# A nanobody against Francisella phosphopantetheine adenylyltransferase

The target is phosphopantetheine adenylyltransferase from Francisella tularensis subsp. novicida.

Target sequence: MNKIAIYPGTFDPITNGHVDLVERALNIFDEIVVAVSTAYGKNTLFDIRIREQMIKEVFKDNQRVKVVSFQGLLVDTAVKHNACAIVRGLRAVSDFDYEFQMSSMNNKLNSDIQTIFLTPSEKFSCISSTLVRAVAIHNYKRVDEFVPECVFREIKLKYSKE

Starting nanobody, numbered sequentially along the chain: QVQLQESGGGLVQAGESLRLSCAASGGTLSDYQNGWFRQAPGKEREFVASIGGLSDSTYAMDFVKGRFTISRDNSKNTLYLQMNSLKPEDTAVYYCAALKAPLSDLQPGGLVYWGQGTQVTVSS

Predicted starting complex, target first:
């Protein structure tokens, strides 16, 4: 039986923490659909096309990872891509109430789809897109340890022109 | 809103140690990812070290690795930076930061709450 999970997020940008979570999810599921939110009407550091492109580059050699964008209900995207589960990361205690409410709502919308929470591995628990953006604004060269190489190149392009 | 207050800065000689504190009020530090940044005169603010919210896993940049240790005491709602083997190039204003992710990482954004900074001066 082929078990597919969907991993949704803004990925602005994708970090080594997100990559770790995908790799850990692949120990549970046969395939992961990384679903990039368009974040319609919101300001992001990178446009949806660039965010999606970076993620596709990160996973270009992994046939078990598919990258898509989405704008509607997450459960509808999950059904479209034959996912049986939603994978989310928990980063802080403050995330739990919101993530639990969203999990319950998604299950009410489609009871066949469960949300599975993964905590970050210890190595990556200190990395987040919020940290990457905060560091990059001040000194973009310091983010190279937190992000995949293609992401670092995009950050360098954005900030090196001044 | 969480409010951050640094203390423990001062003038020290090269090779000495100093411990910075960052007391939080109006919020709980472990609800956030926390970090230390520094800004030397005429330079950009730079990231030094961070500690996770759900776990106490830490990261320190290579230029301070082995010399600086970030830690958090949740019972005192206080973040620390232990700075050993200080060098003149460590001279800077040190800032405590609490990083609030957006309500969900399905949404863009996020906020950084900064302290006022504490001066560390290392003379040779």
């Amino acid at each position: 039986m082929n078990k597919i999970a969907i991993y949704p997020g803004t990925f602005d940008p994708i970090t080594n923490g997100h990559v770790d979570l995908v790799e850990r999810a692949l120990n549970i599921f046969d395939e992961i659909v990384v679903a990039v939110s368009t974040a319609y009407g919101k300001n992001t550091l990178f446009d949806i096309r660039i965010r999606e492109q970076m993620i596709k580059e990160v996973f270009k050699d992994n046939q078990r990872v598919k990258v898509v964008s989405f704008q509607g209900l997450l459960v509808d995207t999950a059904v479209k891509h034959n996912a049986c589960a939603i994978v989310r990361g928990l980063r802080a205690v403050s995330d739990f109430d919101y993530e639990f409410q969203m999990s319950s709502m998604n299950n009410k919308l489609n009871s066949d789809i469960q949300t599975i929470f993964l905590t970050p591995s210890e190595k990556f628990s200190c990395i987040s897109s919020t940290l990457v953006r905060a560091v990059a604004i001040h000194n973009y060269k310091r983010v190279d340890e937190f992000v995949p190489e293609c992401v670092f190149r995009e950050i360098k392009l954005k900030y090196s022109k001044e | 809103q969480v409010q951050l207050q640094e203390s423990g800065g001062g003038l020290v000689q090269a090779g000495e140690s100093l411990r910075l504190s960052c007391a939080a009020s109006g919020g709980t530090l472990s609800d956030y990812q926390n970090g230390w940044f520094r800004q030397a005169p005429g330079k950009e603010r730079e990231f030094v070290a961070s500690i996770g919210g759900l776990s106490d896993s830490t990261y320190a940049m290579d230029f301070v690795k082995g010399r600086f240790t970030i830690s958090r005491d949740n019972s005192k709602n206080t973040l620390y930076l232990q700075m050993n083997s200080l060098k003149p190039e460590d001279t800077a204003v040190y800032y405590c930061a609490a990083l609030k992710a957006p309500l969900s990482d399905l949404q863009p954004g996020g906020l950084v709450y900064w302290g006022q900074g504490t001066q560390v001066t290392v003379s040779s």

Every structure here is computed, and every binding outcome is inferred from those models rather than measured.

## The CDR2 contacts

What happens when we change the binder's leucine 54 to phenylalanine, in CDR2?

Prediction: The modelled interface is about as good as before, so leucine stays. Both residues lie against target Arg91, Ala92 and Val93 and share a backbone hydrogen bond with Arg91. The ring reaches target Thr119 but gives up Leu90, apparently an even trade.

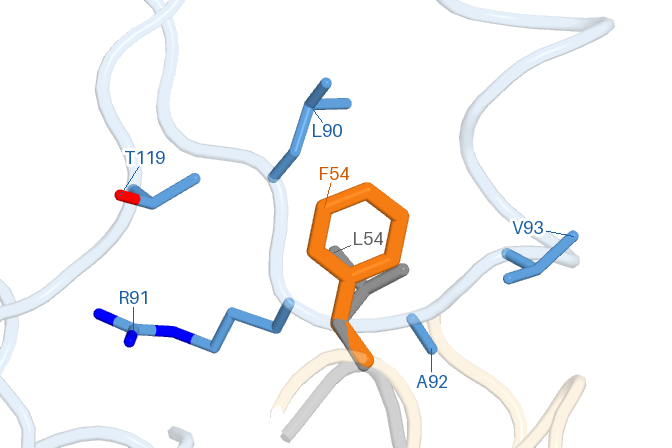
Leucine 54 to phenylalanine, with the old side chain in gray, the new one in orange, and target Leu90, Arg91, Ala92, Val93 and Thr119 in blue. Only one of the repeated predictions is pictured each time, with dashes for its possible hydrogen bonds; the discussion ignores those that don't recur across predictions.

How about serine 50 to arginine, at the start of the same loop?

Prediction: Predicted affinity falls sharply. Serine only grazes target Cys126 and Leu131, and with arginine the binder can no longer be placed reliably. A long, charged side chain probably has no room beside these nonpolar residues.

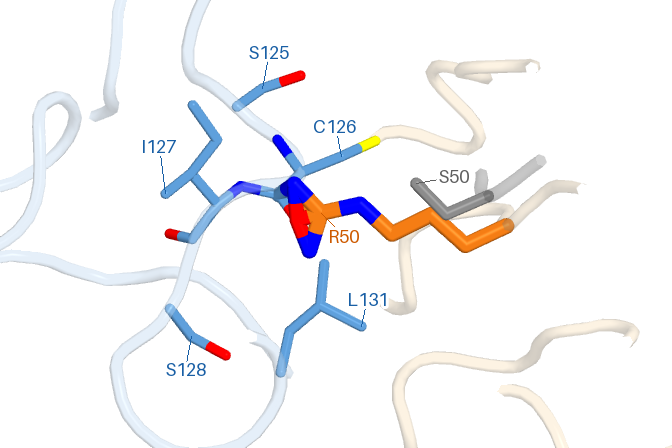
Serine 50 to arginine, with target Ser125 through Ser128 and Leu131.

## CDR3 around target Thr130 and Arg133

Moving to CDR3, what would you expect from glycine 110 to isoleucine?

Prediction: This is a large predicted loss. The glycine makes faint contact with target Thr130 and Arg133, while the variant yields no trustworthy model of the complex. A branched side chain may crowd this spot, or the loop may need backbone angles that glycine adopts most easily.

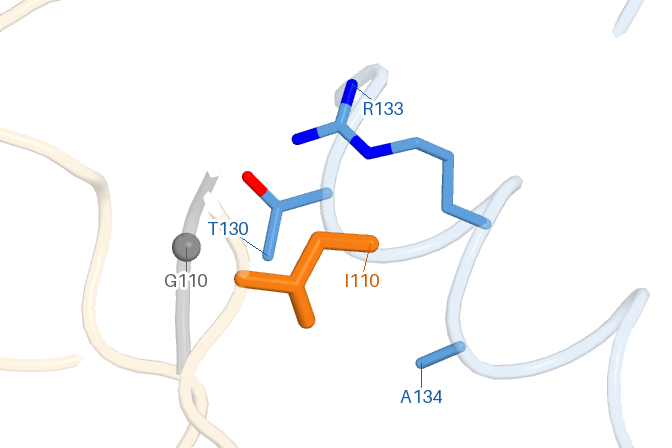
Glycine 110 to isoleucine, with target Thr130, Arg133 and Ala134.

And if the mutation is glycine 110 to glutamine?

Prediction: It too is computed to be strongly unfavorable, so glycine remains. The light contact with target Thr130 and Arg133 again gives way to an uncertain placement. Since a flexible polar residue fares like a hydrophobic one, size or backbone shape seems to matter more than polarity.

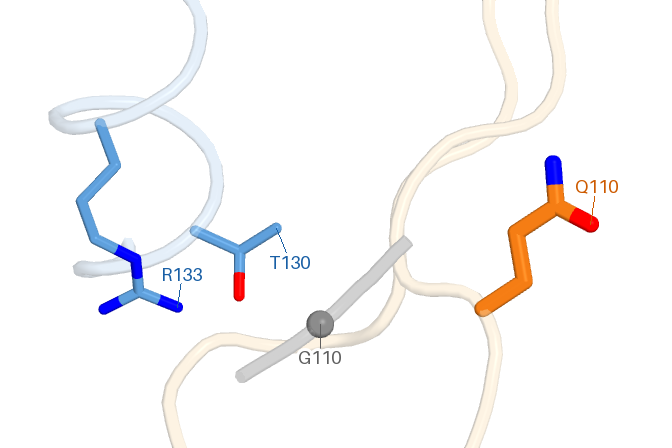
Glycine 110 to glutamine, laid onto the earlier design's pose, with target Thr130 and Arg133.

Earlier in CDR3, what does alanine 101 to leucine do?

Prediction: The modelled interface improves, making this the best design so far. Alanine scarcely reaches target Arg91 and Thr130, whereas leucine rests against both, and the backbone of binder Pro102 gains a hydrogen bond to Arg91. Arginine's carbon chain and threonine's methyl group offer nonpolar surface, which the longer side chain plausibly covers.

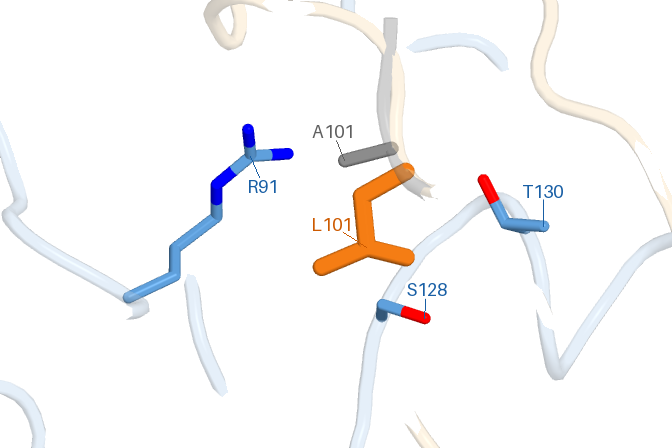
Alanine 101 to leucine, with target Arg91, Ser128 and Thr130.

With Leu101 carried forward, how does glycine 109 to serine fare in the same loop?

Prediction: It is predicted to weaken binding and is dropped. The glycine backbone forms hydrogen bonds with target Thr130 and Arg133, but serine bonds to the backbone of target Asn43 instead. Binder Leu103 and Leu106 also lose their packing against target Tyr98 and Arg88, respectively. CDR3 seems to shift, at a cost that contacts gained by binder Asp31 and Leu54 do not repay.

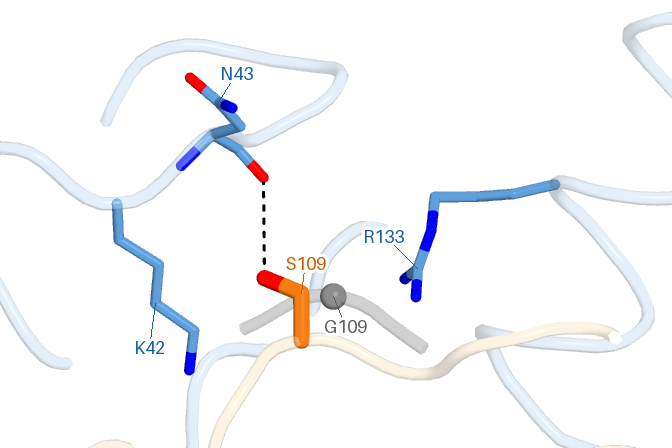
Glycine 109 to serine, with target Lys42, Asn43 and Arg133.

## CDR2 beside target Glu122

Back in CDR2, what follows from serine 57 to tyrosine?

Prediction: Predicted affinity is essentially unchanged, and serine is kept. Serine touches target Glu122 and forms hydrogen bonds with its backbone and with target Ser125. Tyrosine retains only the packing against Glu122. Perhaps its larger surface compensates, or those bonds contribute little.

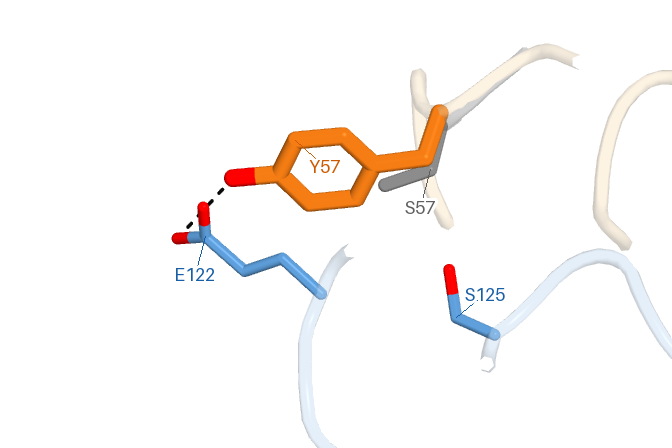
Serine 57 to tyrosine, with target Glu122 and Ser125.

## CDR3 between target Thr10 and Arg91

What if we change leucine 106 to proline, in the middle of CDR3?

Prediction: The modelled interface deteriorates badly. Leucine nestles against target Pro8 and Arg88, and the proline variant has no dependable bound arrangement. Proline is shorter, restricts the backbone and lacks an amide hydrogen, so it may disrupt both packing and loop shape.

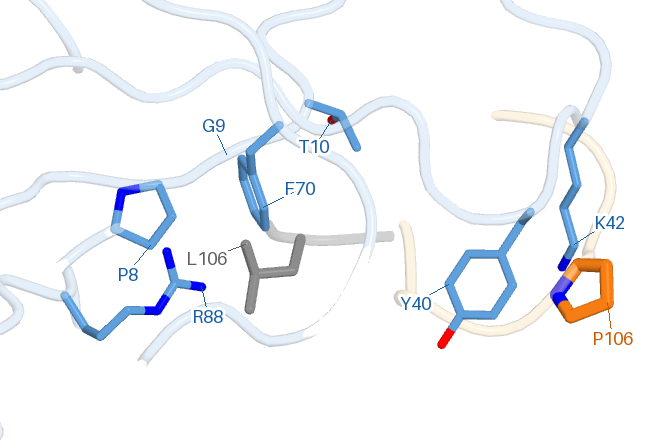
Leucine 106 to proline, laid onto the earlier design's pose, with target residues including Pro8, Gly9, Thr10 and Arg88.

How does the binder respond to leucine 101 to isoleucine, a swap between isomers?

Prediction: The step brings a predicted loss, so Leu101 stays. Isoleucine settles against target Ser128 in place of Arg91 and Thr130. Taken with alanine, this suggests that the position needs leucine's reach and shape, with the branch farther from the backbone.

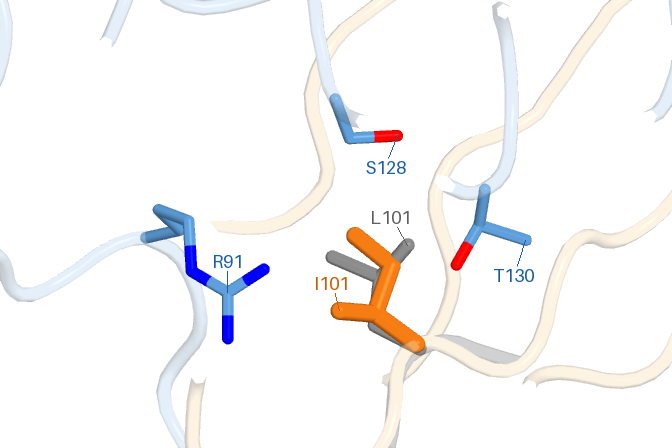
Leucine 101 to isoleucine, with target Arg91, Ser128 and Thr130.

What about glutamine 107 to phenylalanine, also in CDR3?

Prediction: Predicted affinity rises, and this becomes the best design so far. Glutamine only brushes target Thr10 and Tyr98. Phenylalanine packs against Tyr98 while its backbone bonds to Thr10, so pairing the aromatic rings may help seat the loop.

Elsewhere, binder Leu54 reaches target Thr119, and binder Asp105 gains a salt bridge with target Arg88, though it also nears the like charge of target Glu99. Binder Ser55 loses its hydrogen bond to target Ser125.

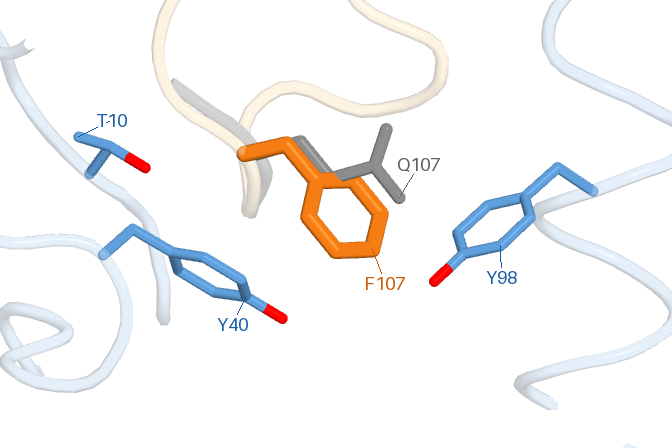
Glutamine 107 to phenylalanine, with target Thr10, Tyr40 and Tyr98.

Now that the binder carries Phe107, what does glycine 109 to serine do?

Prediction: This time the predicted loss is large. The backbone bonds to target Thr130 and Arg133 disappear, leaving serine in marginal contact with target Asn43 and Arg133. Binder Ser104 loses its bond to target Glu99, and binder Leu106 its packing on target Arg88. Losses in both backgrounds suggest that this stretch of the loop relies on glycine.

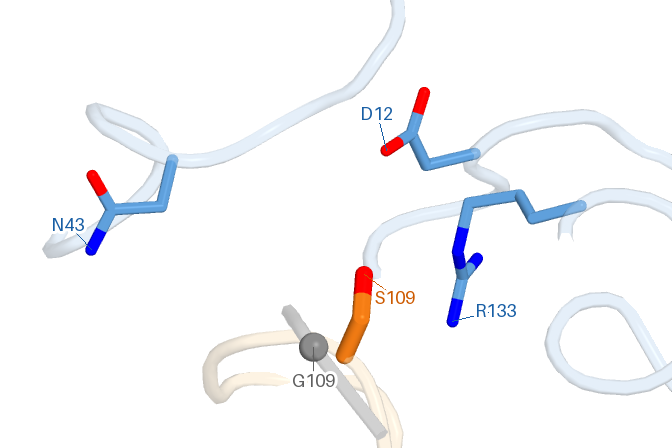
Glycine 109 to serine, with target Asp12, Asn43 and Arg133.

What comes of proline 102 to glutamate, which adds a negative charge to CDR3?

Prediction: The mutation is computed to be unfavorable. Glutamate keeps proline's backbone bond to target Arg91 and adds a salt bridge with target Arg133. Among other shifts, however, binder Ser104 loses its hydrogen bonds to target Arg88 and Glu99. Proline's stiffness may be worth more to the loop than the new charge pair.

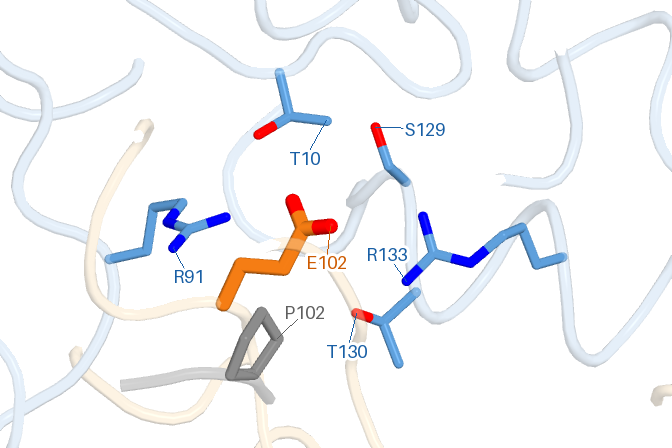
Proline 102 to glutamate, with target residues including Arg91, Thr130 and Arg133.

## The target surface from Ser125 to Ala134

How does glycine 52 to glutamate play out in CDR2?

Prediction: Predicted affinity falls. Glycine skims target Ser125 and Cys126, and glutamate adds only glancing contact with target Arg91 and Ala92, while binder Leu54 parts from target Thr119. No salt bridge forms, so the cost may come from confining a charge without a partner.

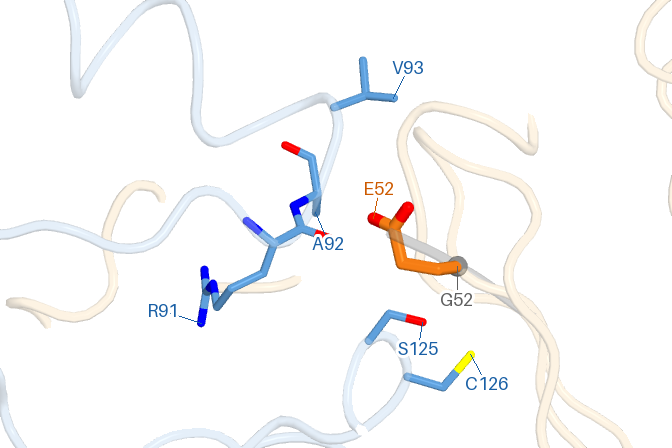
Glycine 52 to glutamate, with target Arg91, Ala92, Val93, Ser125 and Cys126.

Near the end of CDR3, what is the effect of valine 112 to phenylalanine?

Prediction: It is predicted to weaken binding greatly. The ring packs against target Ala134, which valine hardly reaches, and binder Gln33 and Leu54 gain contact with target Cys126 and Arg91. Yet binder Leu101 comes away from target Thr130, and Leu54 from target Thr119. The added bulk may displace its neighbors, but the contacts do not explain so large a loss.

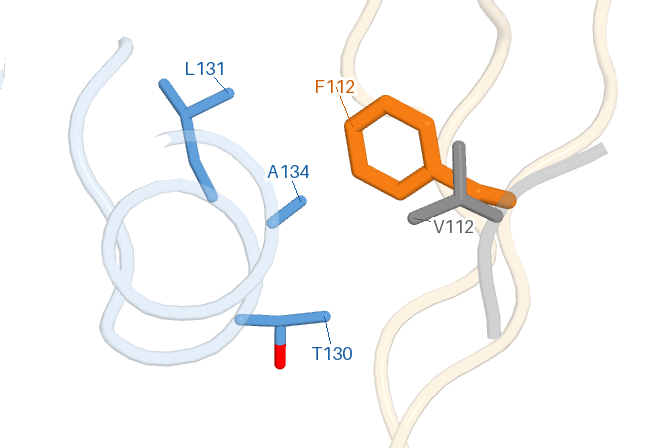
Valine 112 to phenylalanine, with target Thr130, Leu131 and Ala134.

What would leucine 99 to histidine do at the other end of CDR3?

Prediction: The modelled interface deteriorates severely, and leucine is retained. Leucine spans target Thr130 and Leu131, while histidine holds only Leu131. The salt bridge from binder Asp105 to target Arg88 also goes. A flat, polar ring is probably a poor match for this patch.

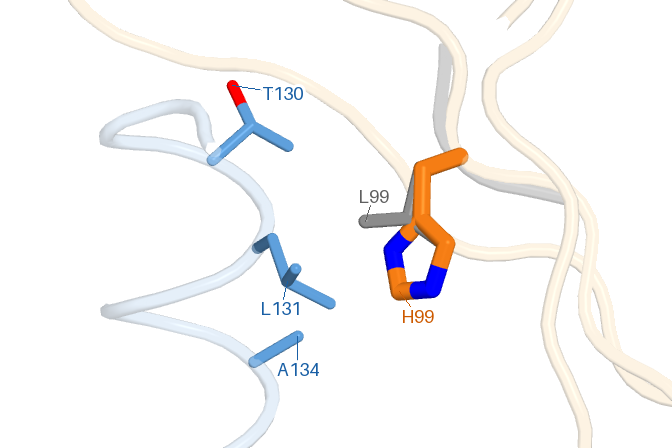
Leucine 99 to histidine, with target Thr130, Leu131 and Ala134.

What do you expect from serine 50 to threonine, in CDR2?

Prediction: This step is a predicted gain, and the mutation is kept. Serine's slight contact with target Cys126 and Leu131 gives way to packing against Cys126. Binder Leu54 gains packing and a backbone bond with target Arg91, and binder Ser57 bonds to target Glu122. An extra methyl group appears to fill a space too small for arginine.

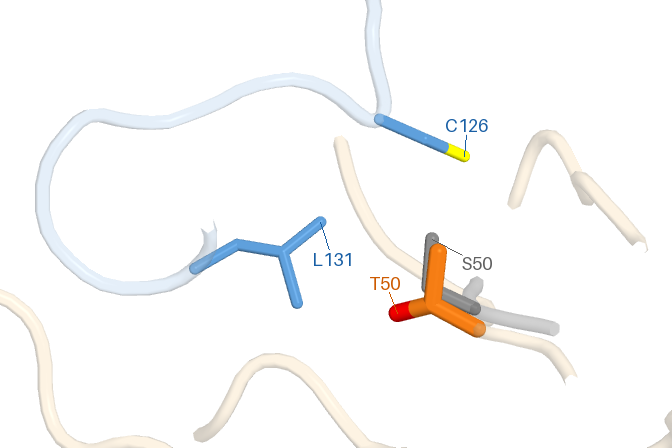
Serine 50 to threonine, with target Cys126 and Leu131.

## The interface as a whole

The best design overall combines alanine 101 to leucine, glutamine 107 to phenylalanine and serine 50 to threonine. It shows a large predicted gain over the start, and its interface is modelled with confidence.

Final sequence: QVQLQESGGGLVQAGESLRLSCAASGGTLSDYQNGWFRQAPGKEREFVATIGGLSDSTYAMDFVKGRFTISRDNSKNTLYLQMNSLKPEDTAVYYCAALKLPLSDLFPGGLVYWGQGTQVTVSS

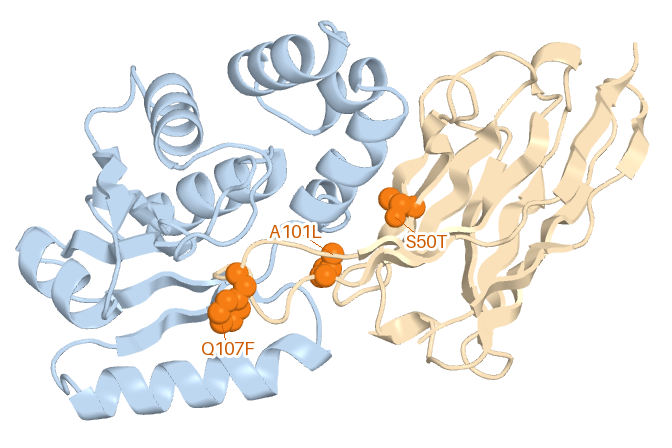
The final complex, with the target in pale blue, the binder in pale orange and the side chains that differ from the start as orange spheres.

So what does this target want from a binder? In CDR3, the predictions favor well-fitted hydrophobic side chains: Leu99 on target Thr130 and Leu131, Leu101 on target Arg91 and Thr130, Leu106 on target Pro8 and Arg88, and aromatic Phe107 on target Tyr98. They also favor keeping binder Pro102, Gly109 and Gly110, probably to preserve the loop's shape and backbone hydrogen bonds.

In CDR2, they favor a compact threonine at position 50 against target Cys126, and glycine at 52. Position 54 accepts leucine or phenylalanine, and 57 serine or tyrosine. The framework contributes contacts that no step tests, including Phe37 and Phe47 on target Val135 and a salt bridge from Glu46 to target Arg142.

The predictions argue against long charged residues at binder positions 50 and 52, histidine at 99, isoleucine at 101, proline at 106 and a bulky ring at 112. A new contact alone is not enough: the favored mutations add packing where contact is slight and leave the surrounding packing in place.